# Nanobody mutations against a putative quinol monooxygenase

The target is a putative quinol monooxygenase from Alphaproteobacteria.

Target sequence: MPGTGGAWGRIRKHLTGRAMSDGEAKKIGLVAILTARAGSAAALKDALAAIIPGVRTEPGCLRYDMNVDVEDEHRVVMLEEWSSEAALEAHAQAPAFRSLAARFNELLEVVPVLMRLRLVTMP

Starting nanobody, numbered sequentially along the chain: QVQLVESGGGSVQAGGSLRLSCAASGNTSSIYLVGWFRQAPGKEREGVAALVTLGSIPYYADSVKGRFTVSLDNAKNTVYLQMNSLKPEDTALYYCAALVENTPKPAFRPSSYDYWGQGTQVTVSA

Predicted starting complex, target first:
């Protein structure tokens, strides 16, 4: 369940040979690619649209945007940003998302493609 | 490289419960999807349940929905299949399988998965 280091769904903190603060939460991005079954694109978009306002009020939600692939209306892409891995994990366990996710087998042709992202800091 | 080991199979009377375990080792941080499949003698291997590890998103075949629950213990690198209200029709060799890439794959197609366990037998008597 927790998003702390380890194998599945956790981020390992790394300590280099320099003093580092690991008590500061790191932002985490998420790209979620949701490919609807034939005939289900509208239902998928409606289900996402229904939860978006509530999700945007969740603690740590910095971005929660639904996009559609211009070349394939069945491919819905969520662009998300969360203030911490803990915030993203809390979202994944929230009732609104769990209720939507329970419909994924019916709505999606394939499992979601989920990419967790770390911002690359540029000088 | 990922190794998967199933355990928890056995014999039980109809209406009983069993919990299967799929313990993963090796490069387990790369595991994206874990699937549970079963194969009865003379039948094709069929998907039973699956779990997208990120967010613990479960999938269930219609024949087991409401009776089986898939879950992840991240600290132990283990996925469980809790099987309640077992029926003789659930008798099969149960396998776990893992996909190590976040690619668009159907959850219940065996060809979606890169690694397979050796299986654990579940026998449900009337």
């Amino acid at each position: 369940m927790p998003g702390t280091g380890g194998a599945w769904g956790r981020i390992r903190k790394h300590l280099t040979g320099r003093a580092m603060s690991d008590g500061e939460a790191k932002k985490i991005g998420l790209v979620a690619i949701l490919t609807a079954r034939a005939g289900s694109a509208a239902a998928l978009k409606d289900a996402l649209a229904a939860i978006i306002p509530g999700v945007r009020t969740e603690p740590g939600c910095l971005r929660y945007d639904m996009n559609v692939d211009v070349e394939d209306e069945h491919r819905v892409v969520m662009l998300e940003e969360w203030s911490s891995e803990a915030a993203l994990e809390a979202h994944a366990q929230a009732p609104a998302f769990r209720s939507l996710a329970a419909r994924f087998n019916e709505l999606l042709e394939v499992v979601p493609v989920l990419m967790r992202l770390r911002l690359v800091t540029m000088p | 490289q990922v190794q998967l080991v199933e355990s928890g199979g056995g014999s039980v009377q109809a209406g009983g419960s069993l919990r299967l375990s799929c313990a993963a080792s090796g490069n387990t941080s790369s595991i994206y999807l874990v699937g549970w499949f079963r194969q009865a003698p003379g039948k094709e291997r069929e998907g039973v349940a699956a779990l997208v590890t990120l967010g613990s998103i479960p999938y269930y075949a219609d024949s087991v929905k409401g009776r089986f629950t898939v879950s992840l213990d991240n600290a132990k690198n283990t996925v469980y299949l809790q099987m309640n209200s077992l029926k003789p029709e659930d008798t099969a060799l149960y396998y776990c399988a893992a996909l190590v890439e976040n690619t668009p794959k159907p959850a219940f197609r065996p060809s979606s998965y890169d690694y397979w366990g050796q299986g654990t037998q579940v026998t449900v008597s009337a």

All structures and binding outcomes here are computed predictions, and none comes from measurement.

Mutant 1. The V52Q form of the binder is predicted to grip the target about as tightly as the reference, meaning the best design so far, here the starting nanobody. In CDR2, V52 rests against target V111, whereas glutamine hydrogen-bonds to the backbone of target P112. Trading a hydrophobic contact for a polar one seems to come out even, and valine stays.

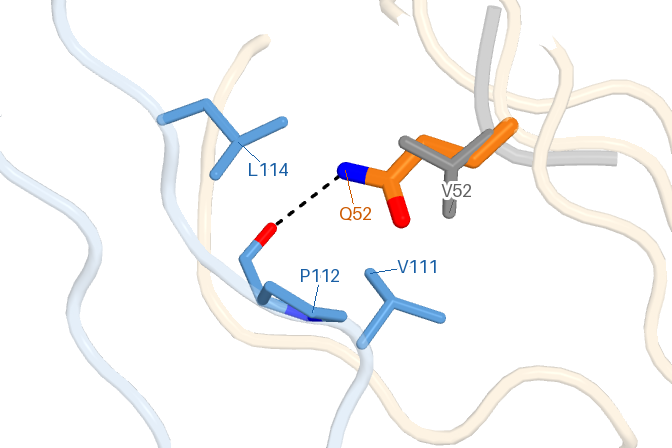
V52Q, with the old side chain in gray, the new one in orange, and target V111, P112 and L114 in blue. Only one of the repeated predictions is pictured each time, with dashes for its possible hydrogen bonds; the description keeps to bonds found in a majority of the models.

Mutant 2. Carrying L54F, the binder forms a predicted interaction that roughly matches that of the reference. L54 in CDR2 lies against target L114 and R116, and phenylalanine extends this to target L30 and L88. The wider contact brings no evident benefit, so leucine is kept.

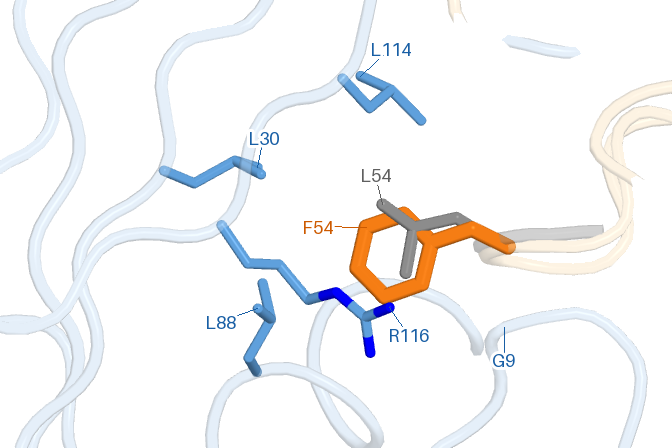
L54F beside target L30, L88, L114 and R116.

Mutant 3. In the presence of T103I, modelled binding appears unaffected. Either side chain at this CDR3 position only grazes target V111 and V113, so the extra hydrophobic surface probably has little to cover. The mutation is not kept.

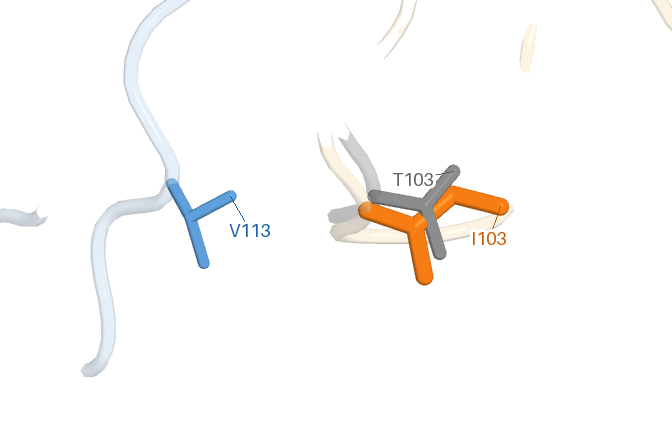
T103I with target V113.

Mutant 4. P106Y is likely a wash for predicted binding. P106 in CDR3 leans on target V110. Tyrosine retains that contact and both packs against and hydrogen-bonds to target E109, while binder I57 picks up target A101. The contacts do not explain why these additions bring no gain, and the reference is unchanged.

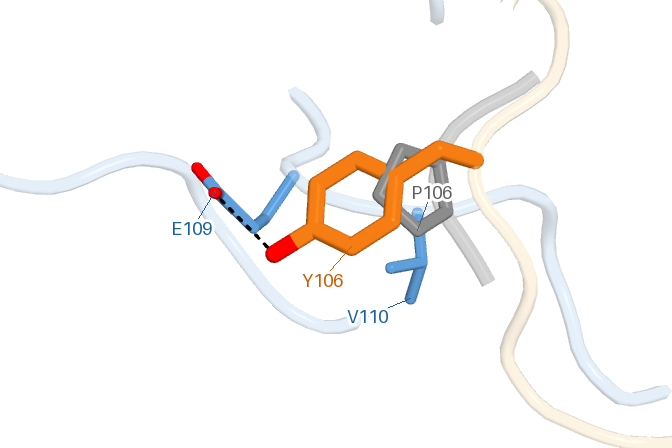
P106Y next to target E109 and V110.

Mutant 5. The I57V form is predicted to hold the target less tightly. Both isoleucine and valine at this CDR2 position meet F97 and F104, aromatic residues in a helical part of the target. Valine is one carbon smaller and probably fills the space against them less completely. Isoleucine stays.

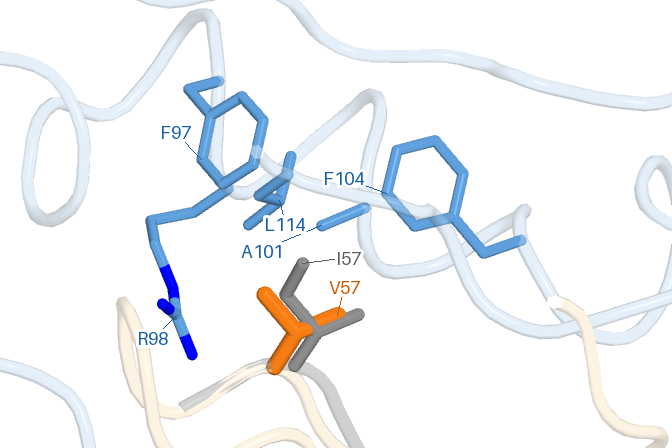
I57V among target F97, A101 and F104.

Mutant 6. Carrying Y59R, the binder forms a computed interaction weaker than that of the reference. Y59 in CDR2 lies across target F104, N105 and V111. Arginine keeps N105 and V111 and hydrogen-bonds to the backbone of target V110, but it loses F104 and brings its positive charge near target R37. Lost aromatic packing and charge repulsion plausibly outweigh the new bond, and the mutation is dropped.

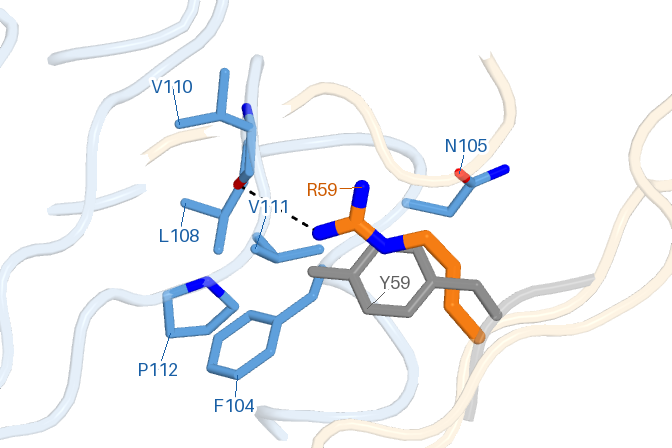
Y59R with target F104, N105, V110 and V111.

Mutant 7. With P106T present, predicted binding appears unchanged. Threonine only brushes target E109 and V110, giving up proline's firmer contact with V110. This suggests that proline's packing contributes little. The reference stands.

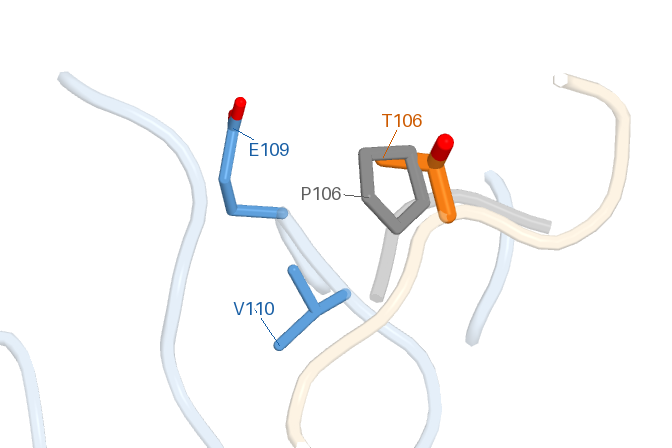
P106T beside target E109 and V110.

Mutant 8. Y59G is predicted to be a large setback. Glycine has no side chain to replace tyrosine against target F104, N105 and V111, and makes no lasting contact. Binder framework residue N74 also loses its hydrogen bond to the backbone of target W8. Together with Y59R, this points to the tyrosine ring as an anchor, and it is retained.

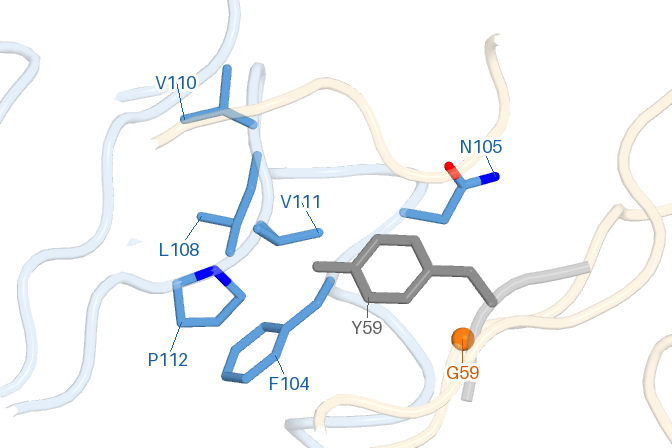
Y59G with target F104, N105 and V111.

Mutant 9. The I57T form is expected to grip the target far less tightly. Threonine still meets target F104 but loses F97, and a new hydrogen bond from binder N77 to the backbone of target A7 does not make up the loss. Threonine is about the size of valine, so its larger penalty probably comes from placing a hydroxyl in a hydrophobic patch. The mutation is discarded.

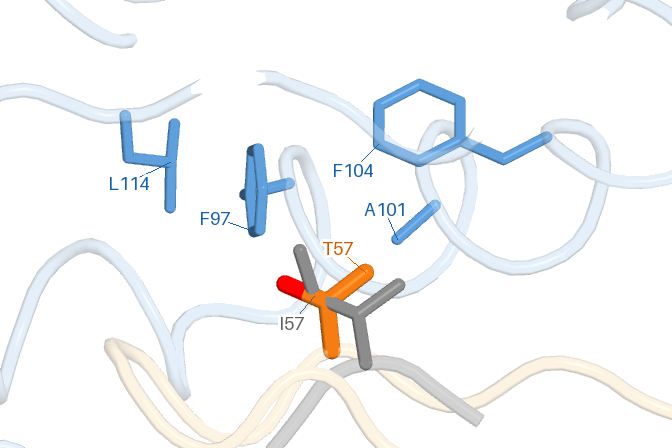
I57T among target F97, A101 and F104.

Mutant 10. Carrying P104V, the binder has a weaker modelled interaction than the reference. Binder P104 in CDR3 sits against target V110 and V113, while valine reaches only V110. Binder S29 gains a backbone hydrogen bond with target G9, but the lost contact, and perhaps the lost rigidity of proline, seems to matter more. Proline stays.

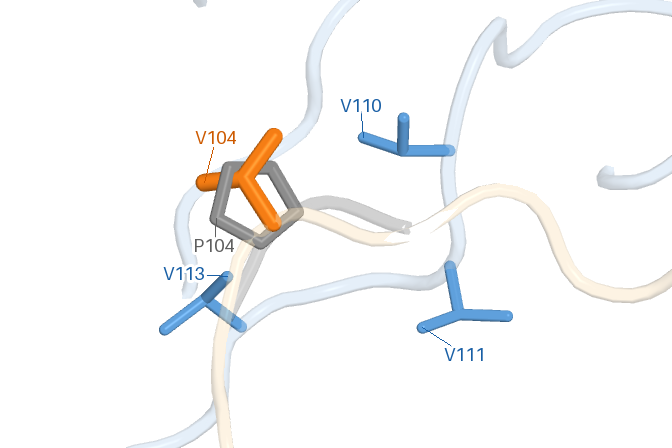
P104V beside target V110, V111 and V113.

Mutant 11. In the presence of P58A, computed binding appears unaffected. P58 in CDR2 only skims target R98, and alanine has similarly faint contact with target A101. Binder A24, I31 and V34 lose their packing against target W8, which suggests that those contacts are dispensable. The mutation is not carried forward.

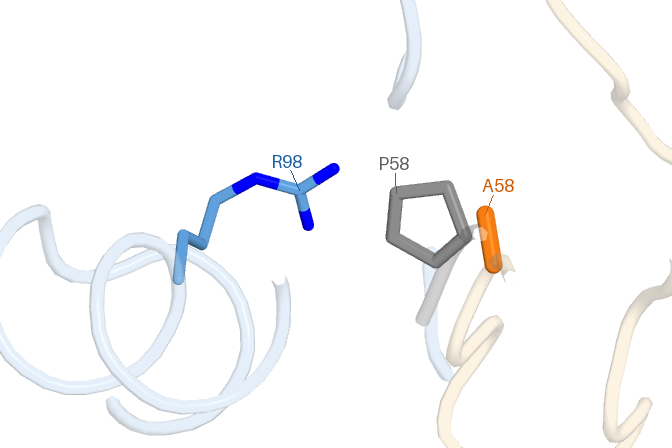
P58A with target R98.

Mutant 12. K105W is likely a setback for predicted affinity. Binder K105 in CDR3 pairs with target V111 through a backbone-to-backbone hydrogen bond, which tryptophan preserves. The contacts therefore leave the loss unexplained, although the bulky ring might affect the shape of the loop. Lysine is kept.

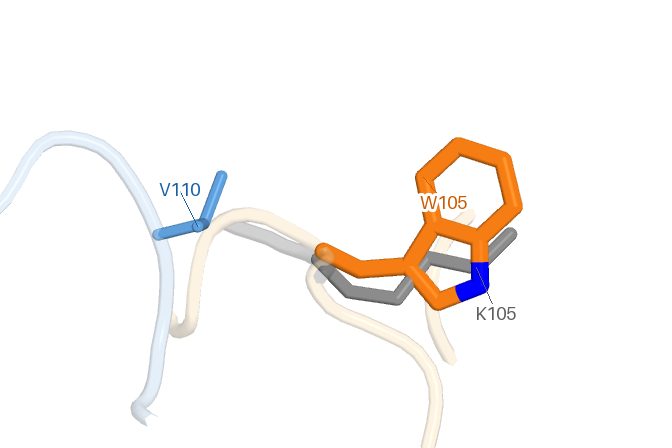
K105W next to target V110.

Mutant 13. The P106Q form is predicted to grip the target more tightly. Glutamine exchanges proline's contact with target V110 for a hydrogen bond to target E109, an acidic loop residue well suited to an amide donor. Tyrosine also bonds to E109 without a gain, so the bond alone is not the explanation. The slimmer, more flexible glutamine may make it with better geometry. This mutant becomes the reference.

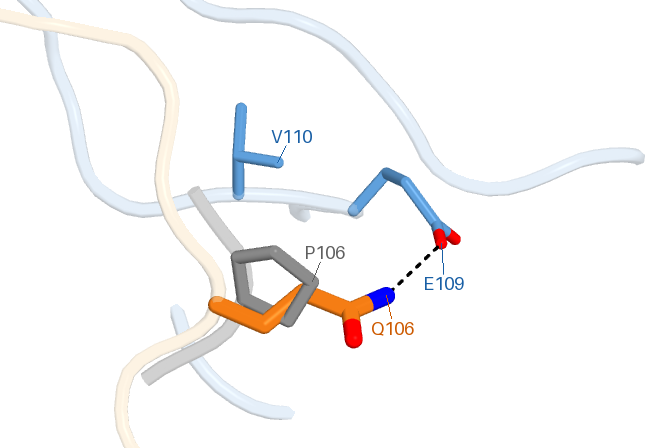
P106Q with target E109 and V110.

Mutant 14. Carrying N102F on top of P106Q, the binder forms a predicted interaction weaker than that of the reference. N102 in CDR3 hydrogen-bonds to the backbone of L114, in a target strand. The phenylalanine ring cannot make that bond and has only glancing contact with target V113 and L114, apparently too little to compensate. Asparagine stays.

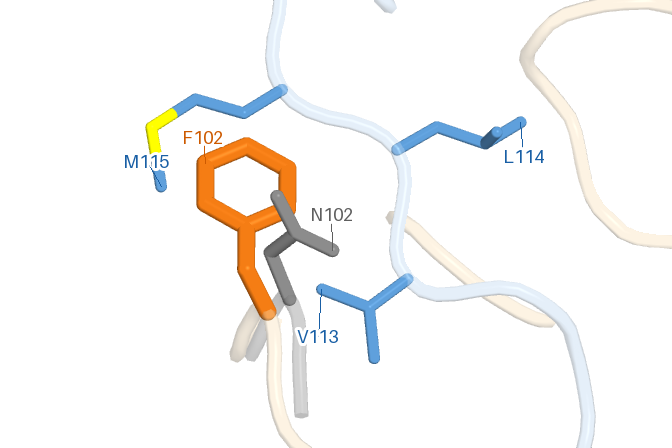
N102F beside target V113, L114 and M115.

Mutant 15. In the presence of K105I, modelled binding appears diminished. The backbone hydrogen bond with target V111 again survives, so the contacts offer no cause. Since both hydrophobic replacements lose ground, lysine's charge or flexibility may help indirectly. The mutation is dropped.

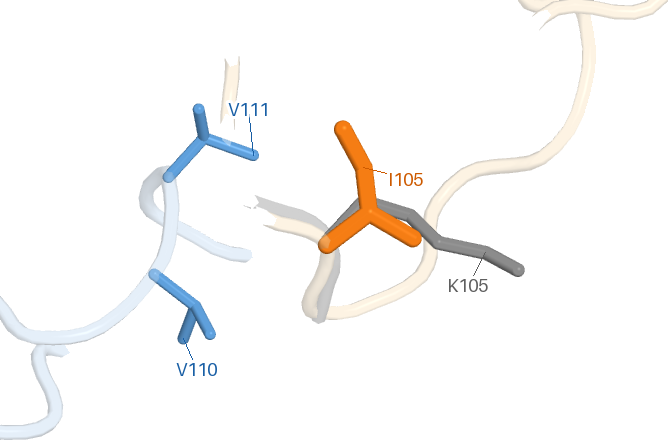
K105I with target V110 and V111.

Mutant 16. P58W is predicted to be a setback. In the reference, proline lightly touches target R98 and A101. Tryptophan presses against R98, and the backbone of binder G55 loses its hydrogen bond to that arginine. Because alanine is tolerated here, the likely problem is added bulk disturbing R98. Proline is retained.

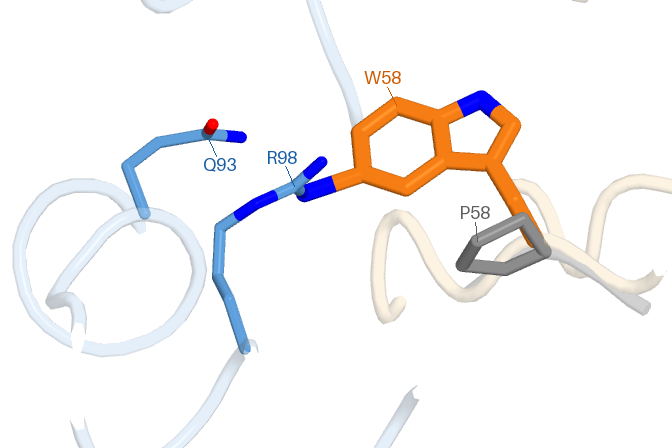
P58W next to target Q93 and R98.

Mutant 17. The L33F form is computed to hold the target far less tightly. Leucine and phenylalanine at this CDR1 position both contact target V111, but with the larger ring, binder V52 no longer reaches it. Crowding of an already snug site is a plausible cause, and leucine stays.

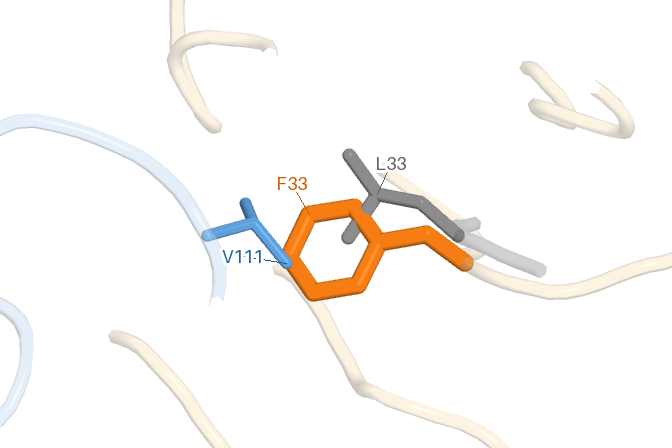
L33F with target V111.

Mutant 18. Carrying G55M, the binder forms a predicted interaction stronger than that of the reference. G55 in CDR2 offers only a backbone hydrogen bond to target R98. Methionine keeps it and reaches target L88, A92, F97 and L114. Its flexible, nonpolar side chain probably fills a hydrophobic pocket between helix and strand that glycine leaves empty. The mutation is kept.

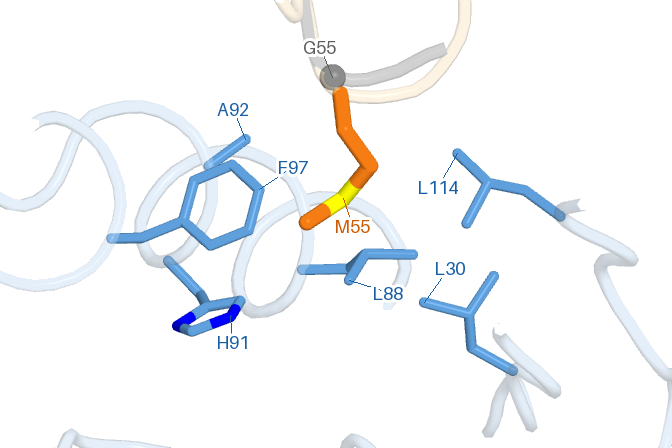
G55M among target L88, A92, F97 and L114.

## Final design

The best design is G55M/P106Q. It is predicted to bind far better than the starting nanobody, and its interface is modelled with confidence.

Final sequence: QVQLVESGGGSVQAGGSLRLSCAASGNTSSIYLVGWFRQAPGKEREGVAALVTLMSIPYYADSVKGRFTVSLDNAKNTVYLQMNSLKPEDTALYYCAALVENTPKQAFRPSSYDYWGQGTQVTVSA

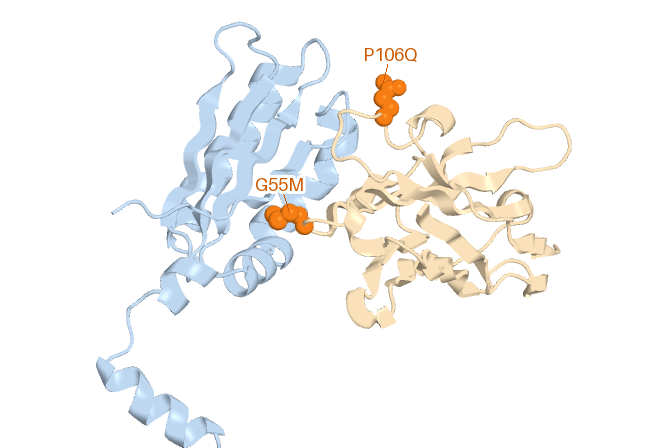
The final complex, with the target in pale blue, the binder in pale orange and the G55M/P106Q side chains as orange spheres.

## What the target wants from a binder

The predictions favor a CDR2 that covers the target's hydrophobic surface with well-fitted side chains. That means methionine at binder position 55 for target L88, A92, F97 and L114, isoleucine at 57 for target F97 and F104, and tyrosine at 59 for target F104, N105 and V111. Leucine suits binder position 33 against target V111, and proline suits 104 against target V110 and V113.

They also favor keeping the surrounding hydrogen bonds. Binder Y32, N102 and K105 engage the target backbone between V111 and L114. The binder backbone bonds to target R98 at positions 55 and 56, and to target N105 at position 60. Glutamine is the best of the residues tried at 106, facing target E109, and lysine is preferred at 105 for reasons the contacts do not reveal. The mutations tried at binder positions 52, 54 and 103 make little difference, and the early contacts around target W8 are absent from the final interface.

The predictions disfavor smaller or polar residues at binder position 57, loss of the ring at 59 or 104, bulky aromatics at 33 or 58, and hydrophobic replacements at 102 or 105. Added bulk seems most useful where it fills an empty pocket and leaves neighboring contacts intact.